# Side-chain swaps in a minibinder against a Peptoniphilus peptidase C39-like protein

The target was a peptidase C39-like domain-containing protein from Peptoniphilus, possibly a single domain of it.

Target sequence: MEKGLKLTQSHFIDIEGRYGFDQNALAGRWSRYHVDRSCGIAAMANLISYGRAQFVMSRGESFDLMDRILHYAPPRPWGIARPGILKTAVKAMNLPFSLDVLSGKVGSRKARPFIEKHLAHDRPVALLNTNHPHKAFRYHWVTITELLEEDGALMVRFSSWGRRYKLPYDLLLSDNTVYRALIALVPRKEQ

Starting minibinder, 64 residues: SRRMLRRVAKRFLEDLEEKGIPLVDLNMEELQERLRQFFIDNGIPYIEEDVYIVIDIIDEILDQ

Backbone model:
């Protein structure tokens, strides 16, 4: 049976050697307020670029996409937590996608089939944790690119800050959550 | 109770407005600390999870 699920593009989105979009790369271009709160924009940029099969780009191209998203999805003090503004941004940008969303009090067991479904269709899954035992994941979006089994333990690979990480699934998807959001972009059916 | 925390959220937003403090001027640490203090100042018992719940409710209110 399948031992793991991963995206077809092993380098995910290559931005001059980075693994996906990096919100911190905008330091000096955006205000500190926006840089600190733009992980949702970086995650959405990951989903859009991958969905458009744009797997390699320059830093300048990455900044331009994030600038466009910021225009339609300005963050709150906690960043972007509810998917509605991202859904509106996709529509406003005239992108050929719809959002598939799983949000609310979503535990690790409920999240897993959503992630599996989208990875099986070569679609990355953006994840937001609000409360989390580790500070690095509080109100922070990451983009999941792979589920894999190592020595009988389920692991998850993801992009965060333009870097590739791997953690135990139950650590990243901690069950101690008030609110969690998972999103993927699905190609829109034409009429 | 979420109904009680919704009242806390609305009162907290009114308090910020009265003080002339726009939400966009706060970072997350400042927001959470002000909210914890709001619970304390109003004699409302709380646990840390309640802080996250109130922020989720505020986010919901602002979506309208």
């Amino acid at each position: 049976m399948e031992k793991g699920l991963k995206l077809t593009q092993s380098h995910f989105i290559d931005i001059e050697g980075r693994y996906g979009f990096d919100q911190n790369a905008l330091a000096g271009r955006w205000s500190r307020y926006h840089v600190d709160r733009s992980c949702g924009i970086a995650a959405m940029a990951n989903l859009i670029s991958y969905g458009r099969a744009q797997f390699v780009m320059s830093r300048g191209e990455s900044f331009d996409l994030m600038d466009r998203i910021l225009h339609y999805a300005p963050p709150r003090p906690w960043g972007i937590a509810r998917p509605g503004i991202l859904k509106t941004a996709v529509k406003a940008m005239n992108l050929p996608f719809s959002l598939d969303v799983l949000s609310g009090k979503v535990g690790s067991r409920k999240a897993r089939p959503f992630i599996e479904k989208h990875l099986a269709h070569d679609r990355p899954v953006a994840l937001l944790n609000t409360n989390h035992p580790h500070k690095a994941f509080r109100y922070h979006w990451v983009t999941i690119t792979e589920l894999l089994e190592e020595d009988g333990a389920l692991m998850v690979r993801f992009s965060s800050w333009g870097r590739r990480y791997k953690l135990p699934y139950d650590l990243l998807l901690s069950d101690n959550t008030v609110y969690r959001a998972l999103i993927a972009l699905v190609p829109r059916k034409e009429q | 109770s979420r109904r009680m925390l919704r009242r806390v959220a609305k009162r907290f937003l009114e308090d910020l407005e009265e003080k002339g403090i726009p939400l966009v001027d706060l970072n997350m640490e400042e927001l959470q600390e002000r909210l914890r203090q709001f619970f304390i100042d109003n004699g409302i018992p709380y646990i840390e999870e309640d802080v996250y719940i109130v922020i989720d409710i505020i986010d919901e209110i602002l979506d309208q």

The site lay mostly on target loops bearing Arg76, Pro77, Trp78, Arg82, Thr130, Asn131, Val178 and Tyr179, with Tyr139 on a strand and Arg37 on a helix. The binder faced it with helix 2, the preceding loop and helix 3. All structures and outcomes here were computed, and none was checked by experiment.

## Step 1: P22D/Q32V

With P22D/Q32V in place, predicted binding fell below that of the start. The binder's loop residue Pro22 had made no steady target contact, and Gln32 on helix 2 had only grazed target Tyr139. The variant could not be placed reliably, and such sparse contacts did not explain why. Neither swap was kept.

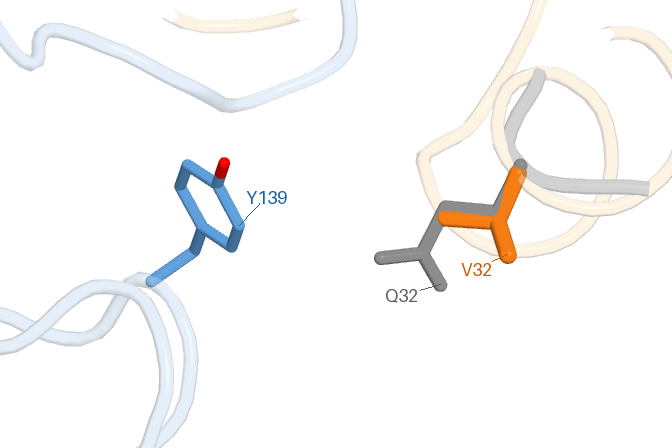
Q32V near target Tyr139, with the variant laid onto the earlier pose, the old side chain gray, the new one orange and the target blue. The close-ups each come from a single predicted structure, whose polar contacts are dashed; the text counts only contacts that most of the models share.

## Step 2: E49N

Against the best design so far, E49N was logged as equivalent in predicted binding. On binder helix 3, Asn49 preserved the glutamate's contact with target Val178 and added hydrogen bonds to target Asn131 and Asn176. These may only have repaid the cost of displacing water. The swap was set aside.

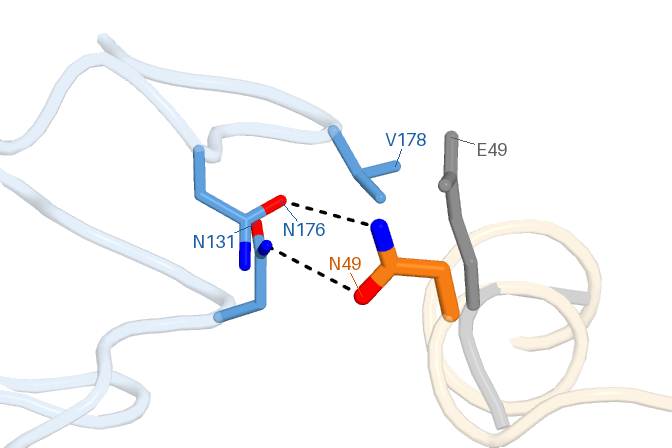
E49N with target Asn131, Asn176 and Val178.

## Step 3: L62V

Once L62V was made, binding was expected to decrease relative to the best design so far. Leu62 on binder helix 3 had rested against target Arg76 and Trp78, with a backbone hydrogen bond to Arg76. The variant had no dependable pose, perhaps because valine is shorter, branches close to the backbone and suits helices less well. Leucine stayed.

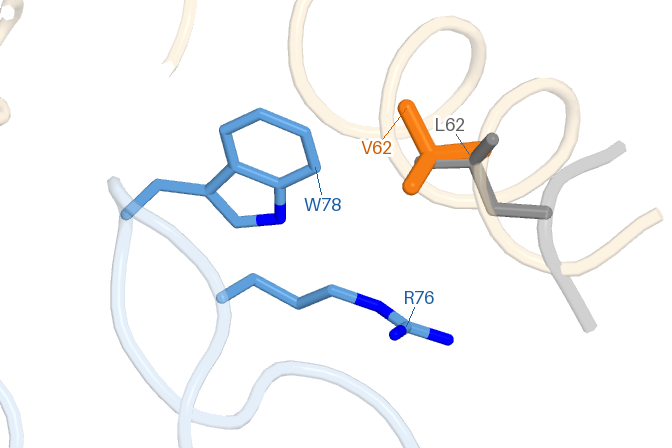
L62V with target Arg76 and Trp78.

## Step 4: M28R/I53L

Compared with the best design so far, the binder carrying M28R/I53L showed a loss of predicted affinity. Met28 on binder helix 2 had lain against target Trp78 and Tyr139, and Ile53 on helix 3 against target Val178. The variant's placement was uncertain. Burying a long, charged arginine may have been costly, but the two effects could not be separated, and both swaps were dropped.

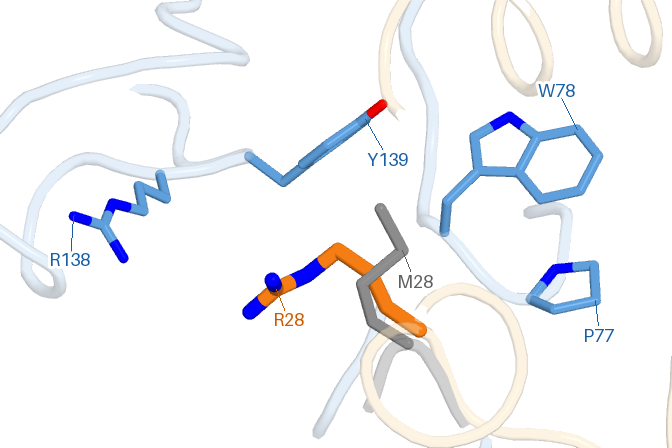
M28R with target Pro77, Trp78, Arg138 and Tyr139.

## Step 5: V24L/M28Y

When V24L/M28Y was made, the binder was predicted to bind worse. Its loop residue Val24 had only brushed target Tyr33 and Pro77, while its Met28 had met target Trp78 and Tyr139. No trustworthy pose emerged. A rigid ring may have fitted less easily than flexible methionine, though the leucine could also have contributed. The start remained the best design so far.

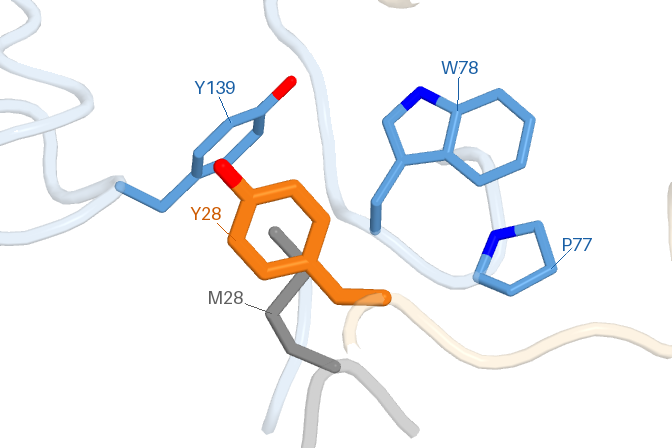
M28Y with target Pro77, Trp78 and Tyr139.

## Step 6: D56I

In the D56I variant, predicted recognition of the target was better. Asp56 on binder helix 3 had formed a salt bridge with target Arg82 and touched target Tyr179, and isoleucine retained only the tyrosine contact. Binder Asp59 gained a salt bridge to Arg82 and contact with target Arg76. Binder Tyr52 gained a backbone hydrogen bond with target Tyr139 but lost touch with target Val178.

An uncharged side chain probably suited the Tyr179 ring better than a carboxylate did, especially as a neighboring acid could pair with the arginine. D56I was carried forward.

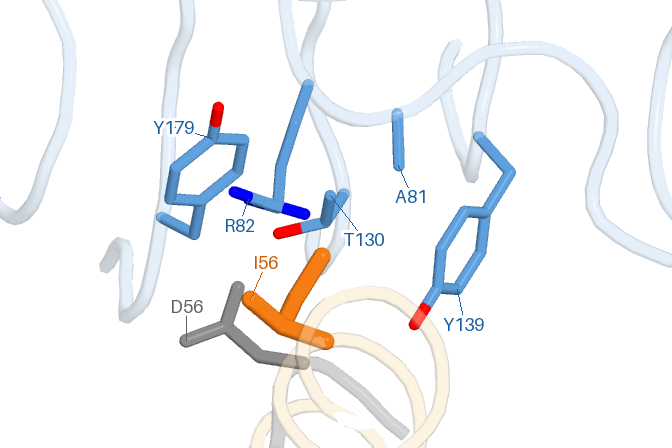
D56I with target Ala81, Arg82, Thr130, Tyr139 and Tyr179.

## Step 7: E49F/Y52Q

With E49F/Y52Q in place, predicted binding fell sharply. Binder Tyr52 had nestled against target Thr130, Asn131 and Tyr139, and binder Glu49 against target Val178. The variant found no reliable pose. Losing the broad tyrosine ring was a plausible cause, but so was adding bulk at position 49. The pair was discarded.

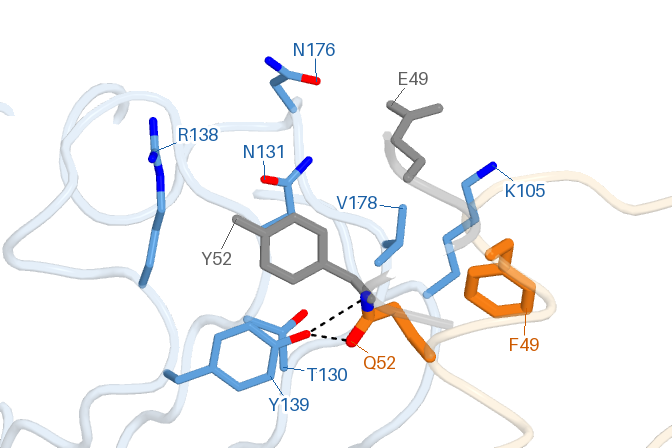
E49F/Y52Q with target Lys105, Thr130, Asn131, Arg138, Tyr139, Asn176 and Val178.

## Step 8: V24M/L31I

Against the best design so far, V24M/L31I was logged as better in predicted binding. In the binder's loop, Val24 had by then settled against target Tyr33, whereas Met24 reached target Arg76 and Pro77. On binder helix 2, Ile31 kept the leucine's contact with target Trp78 and added Pro77.

A salt bridge from binder Glu29 to target Lys135 was lost. Fuller nonpolar cover around Pro77 may have outweighed it, although neither swap could be credited alone. Both were carried forward.

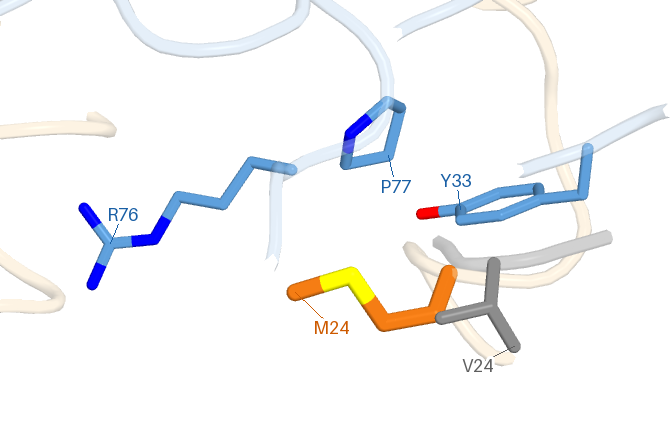
V24M with target Tyr33, Arg76 and Pro77.

## Step 9: M28V/E49N

Once M28V/E49N was introduced, binding was expected to increase relative to the best design so far. Binder Val28 touched target Trp78 and Tyr139, as methionine had. Binder Asn49 again added hydrogen bonds to target Asn131 and Asn176 while staying against Val178.

E49N alone had been neutral in step 2, which pointed toward the valine, a compact side chain with little flexibility to lose on binding. The surrounding design had since changed, however, so that reading remained tentative. Both swaps were kept.

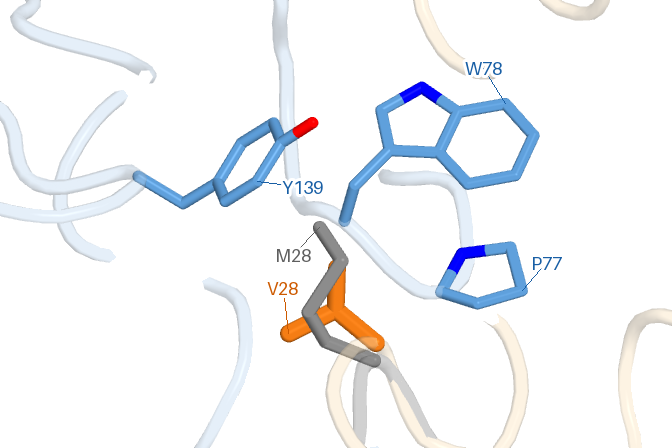
M28V with target Pro77, Trp78 and Tyr139.

## Step 10: D59E

Compared with the best design so far, the binder carrying D59E lost predicted affinity. Asp59 on binder helix 3 had formed salt bridges and backbone hydrogen bonds with target Arg76 and Arg82, plus a hydrogen bond to target Trp78. Glutamate kept the Trp78 bond and reached the backbone of target Ala81 and Arg82, but made neither salt bridge.

Elsewhere, binder Met24, Asn49 and Leu62 lost their respective links to target Pro77, Asn176 and Trp78, though Leu62 gained a backbone hydrogen bond with Arg76. The extra methylene apparently carried the charge past its favored spot between the arginines. Aspartate stayed.

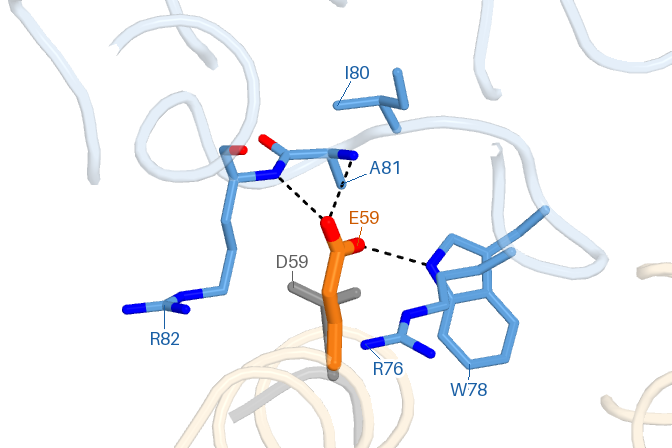
D59E with target Arg76, Trp78, Ile80, Ala81 and Arg82.

## Step 11: I56H

With I56H in place, predicted binding stayed about level. Binder His56 kept the contact with target Tyr179 and also leaned on target Arg82, while binder Asp59 lost its salt bridge and backbone hydrogen bond to that arginine. These changes may have offset each other. The tie also suggested that step 6 had owed more to removing the acid than to isoleucine itself. Ile56 was retained.

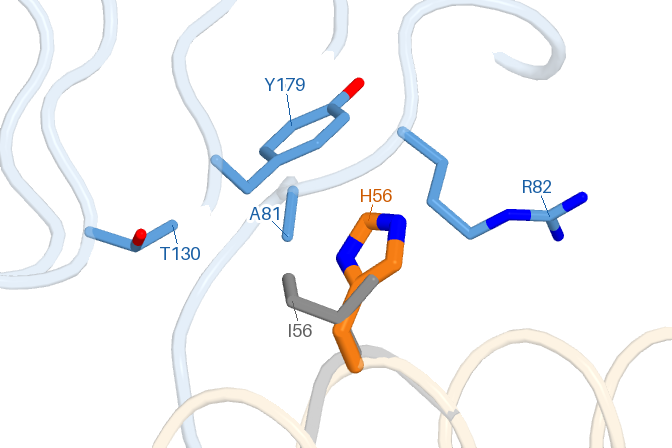
I56H with target Ala81, Arg82, Thr130 and Tyr179.

## Step 12: N27E/I31Q

Against the best design so far, N27E/I31Q was logged as far worse in predicted binding. The binder's loop residue Asn27 had skimmed target Arg37 and Pro77, and its Ile31 had covered target Pro77 and Trp78. The variant adopted a different pose, with Glu27 just reaching target Arg164 and Gln31 just reaching target Arg163. A polar amide may have spoiled the nonpolar patch over Trp78, though the added charge could also have mattered. Neither swap was kept.

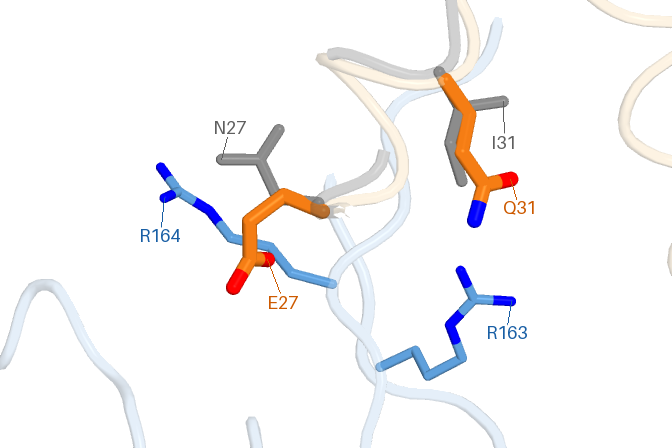
N27E/I31Q near target Arg163 and Arg164, with the old binder laid onto the new pose.

## Step 13: V28Y

Once V28Y was made, binding was expected to decrease relative to the best design so far. Binder Tyr28 met target Trp78 and Tyr139 just as valine had, and binder Leu62 gained a backbone hydrogen bond with target Arg76. The contacts did not explain the decline, but a poor fit for a large ring would agree with step 5. Valine stayed.

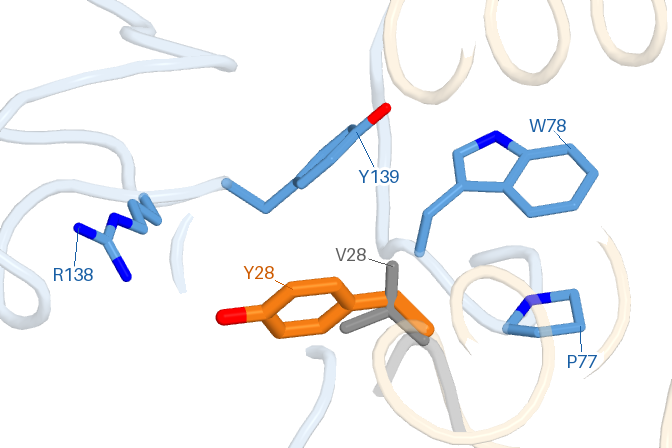
V28Y with target Pro77, Trp78, Arg138 and Tyr139.

## Step 14: E60Q

Compared with the best design so far, the binder carrying E60Q showed lower predicted affinity. Glu60 on binder helix 3 had lain against target Arg82, which glutamine scarcely reached. Binder Asp59 also lost its salt bridge and backbone hydrogen bond to Arg82. Those same losses had been tolerated in step 11, so the missing charge or weaker contact at position 60 probably contributed. The swap was dropped.

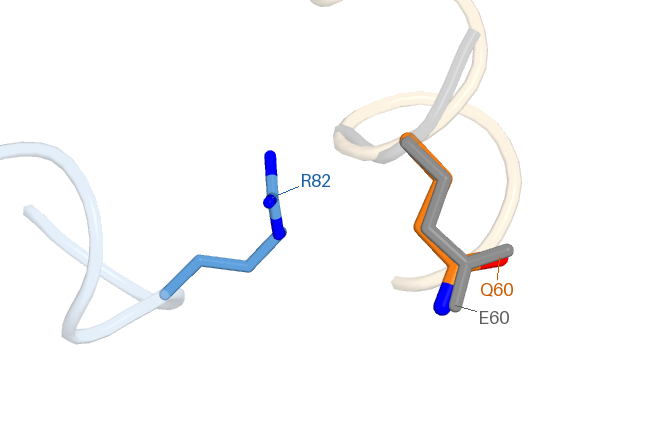
E60Q with target Arg82.

## Step 15: V28W

When V28W was made, the binder was predicted to bind far worse. Its Trp28 still touched target Trp78 and Tyr139, so the partners were unchanged. The penalty had grown with size from tyrosine to tryptophan, which suggested limited room beside the target's rings. Val28 was retained.

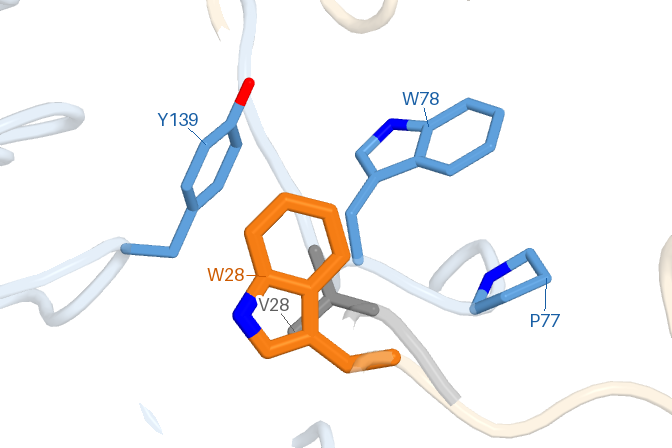
V28W with target Pro77, Trp78 and Tyr139.

## Step 16: D59Y/D63W

In the D59Y/D63W variant, predicted recognition of the target was far poorer. Asp59 and Asp63, a turn apart on binder helix 3, had each formed salt bridges with target Arg76 and Arg82, and Asp59 had hydrogen-bonded to target Trp78. The variant could not be positioned with confidence. Bulky neutral rings presumably could not replace that charge pairing, though each swap's share was unknown. Both aspartates stayed.

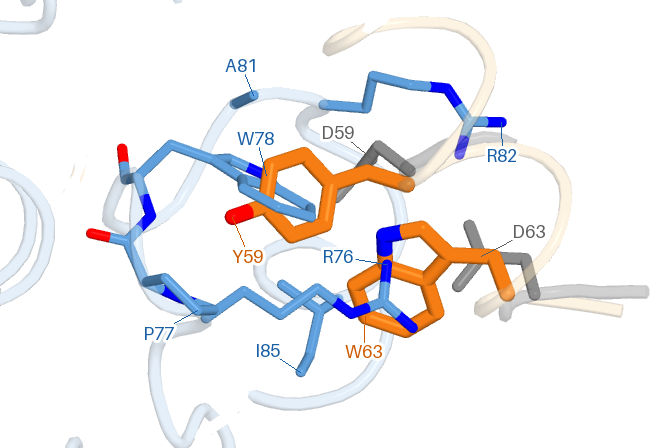
D59Y/D63W laid onto the earlier pose, with target Arg76, Pro77, Trp78, Ala81, Arg82 and Ile85.

## Step 17: I56V/L62I

With I56V/L62I in place, predicted binding fell steeply. Binder Val56 still met target Tyr179, and binder Ile62 still met target Arg76 and Trp78. Binder Asp59 lost its salt bridge and backbone hydrogen bond to target Arg82, while binder Glu60 gained a salt bridge there and binder Met24 reached target Tyr33.

These shifts hardly explained so large a drop. As in step 3, branching near the backbone at position 62 may have been unfavorable, but that swap was not tested alone. The pair was discarded.

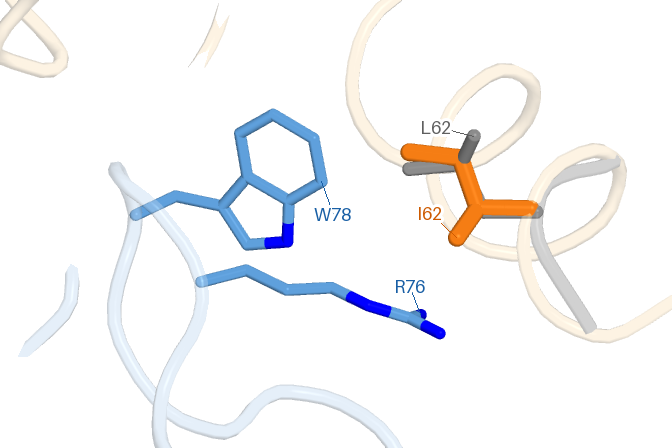
L62I with target Arg76 and Trp78.

## Final design: V24M/M28V/L31I/E49N/D56I

The overall best was the design from step 9, which included the swaps from steps 6 and 8. It ranked far above the start in predicted binding, and its interface was modelled with confidence.

Final sequence: SRRMLRRVAKRFLEDLEEKGIPLMDLNVEEIQERLRQFFIDNGIPYIENDVYIVIIIIDEILDQ

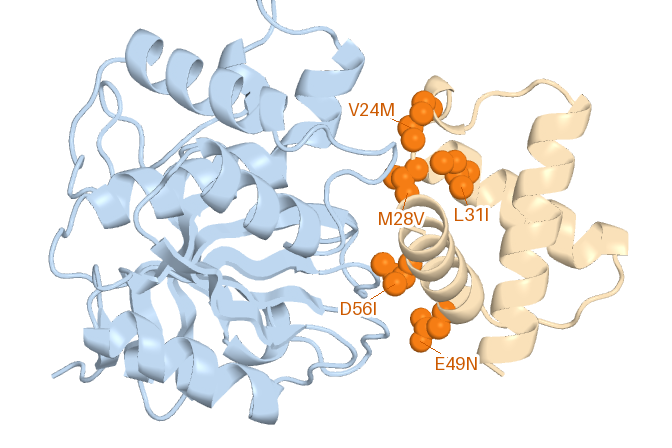
The final complex, with the target pale blue, the binder pale orange and the side chains that differ from the start as orange spheres.

## What the predictions favored

The predictions favored a nonpolar cradle around target Trp78, built from binder Leu23, Val28, Ile31, Ile55, Ile58 and Leu62, with Met24 covering target Arg76 and Pro77. Beside it they favored acids facing target Arg76 and Arg82: a short aspartate at binder position 59, supported by Glu60 and Asp63.

Binder position 56 did better with isoleucine or histidine than with aspartate against target Tyr179. Binder Tyr52 supplied a broad ring against target Thr130, Asn131 and Tyr139, and binder Asn49 offered an amide to target Asn131 and Asn176, although it brought no gain alone.

The single swaps to avoid in the binder were large rings at 28, a longer acid at 59, a neutral amide at 60 and valine at 62. Paired swaps argued, less specifically, against glutamine at 31 or 52, aromatic replacements for Asp59 and Asp63, and even the conservative combination of Val56 with Ile62.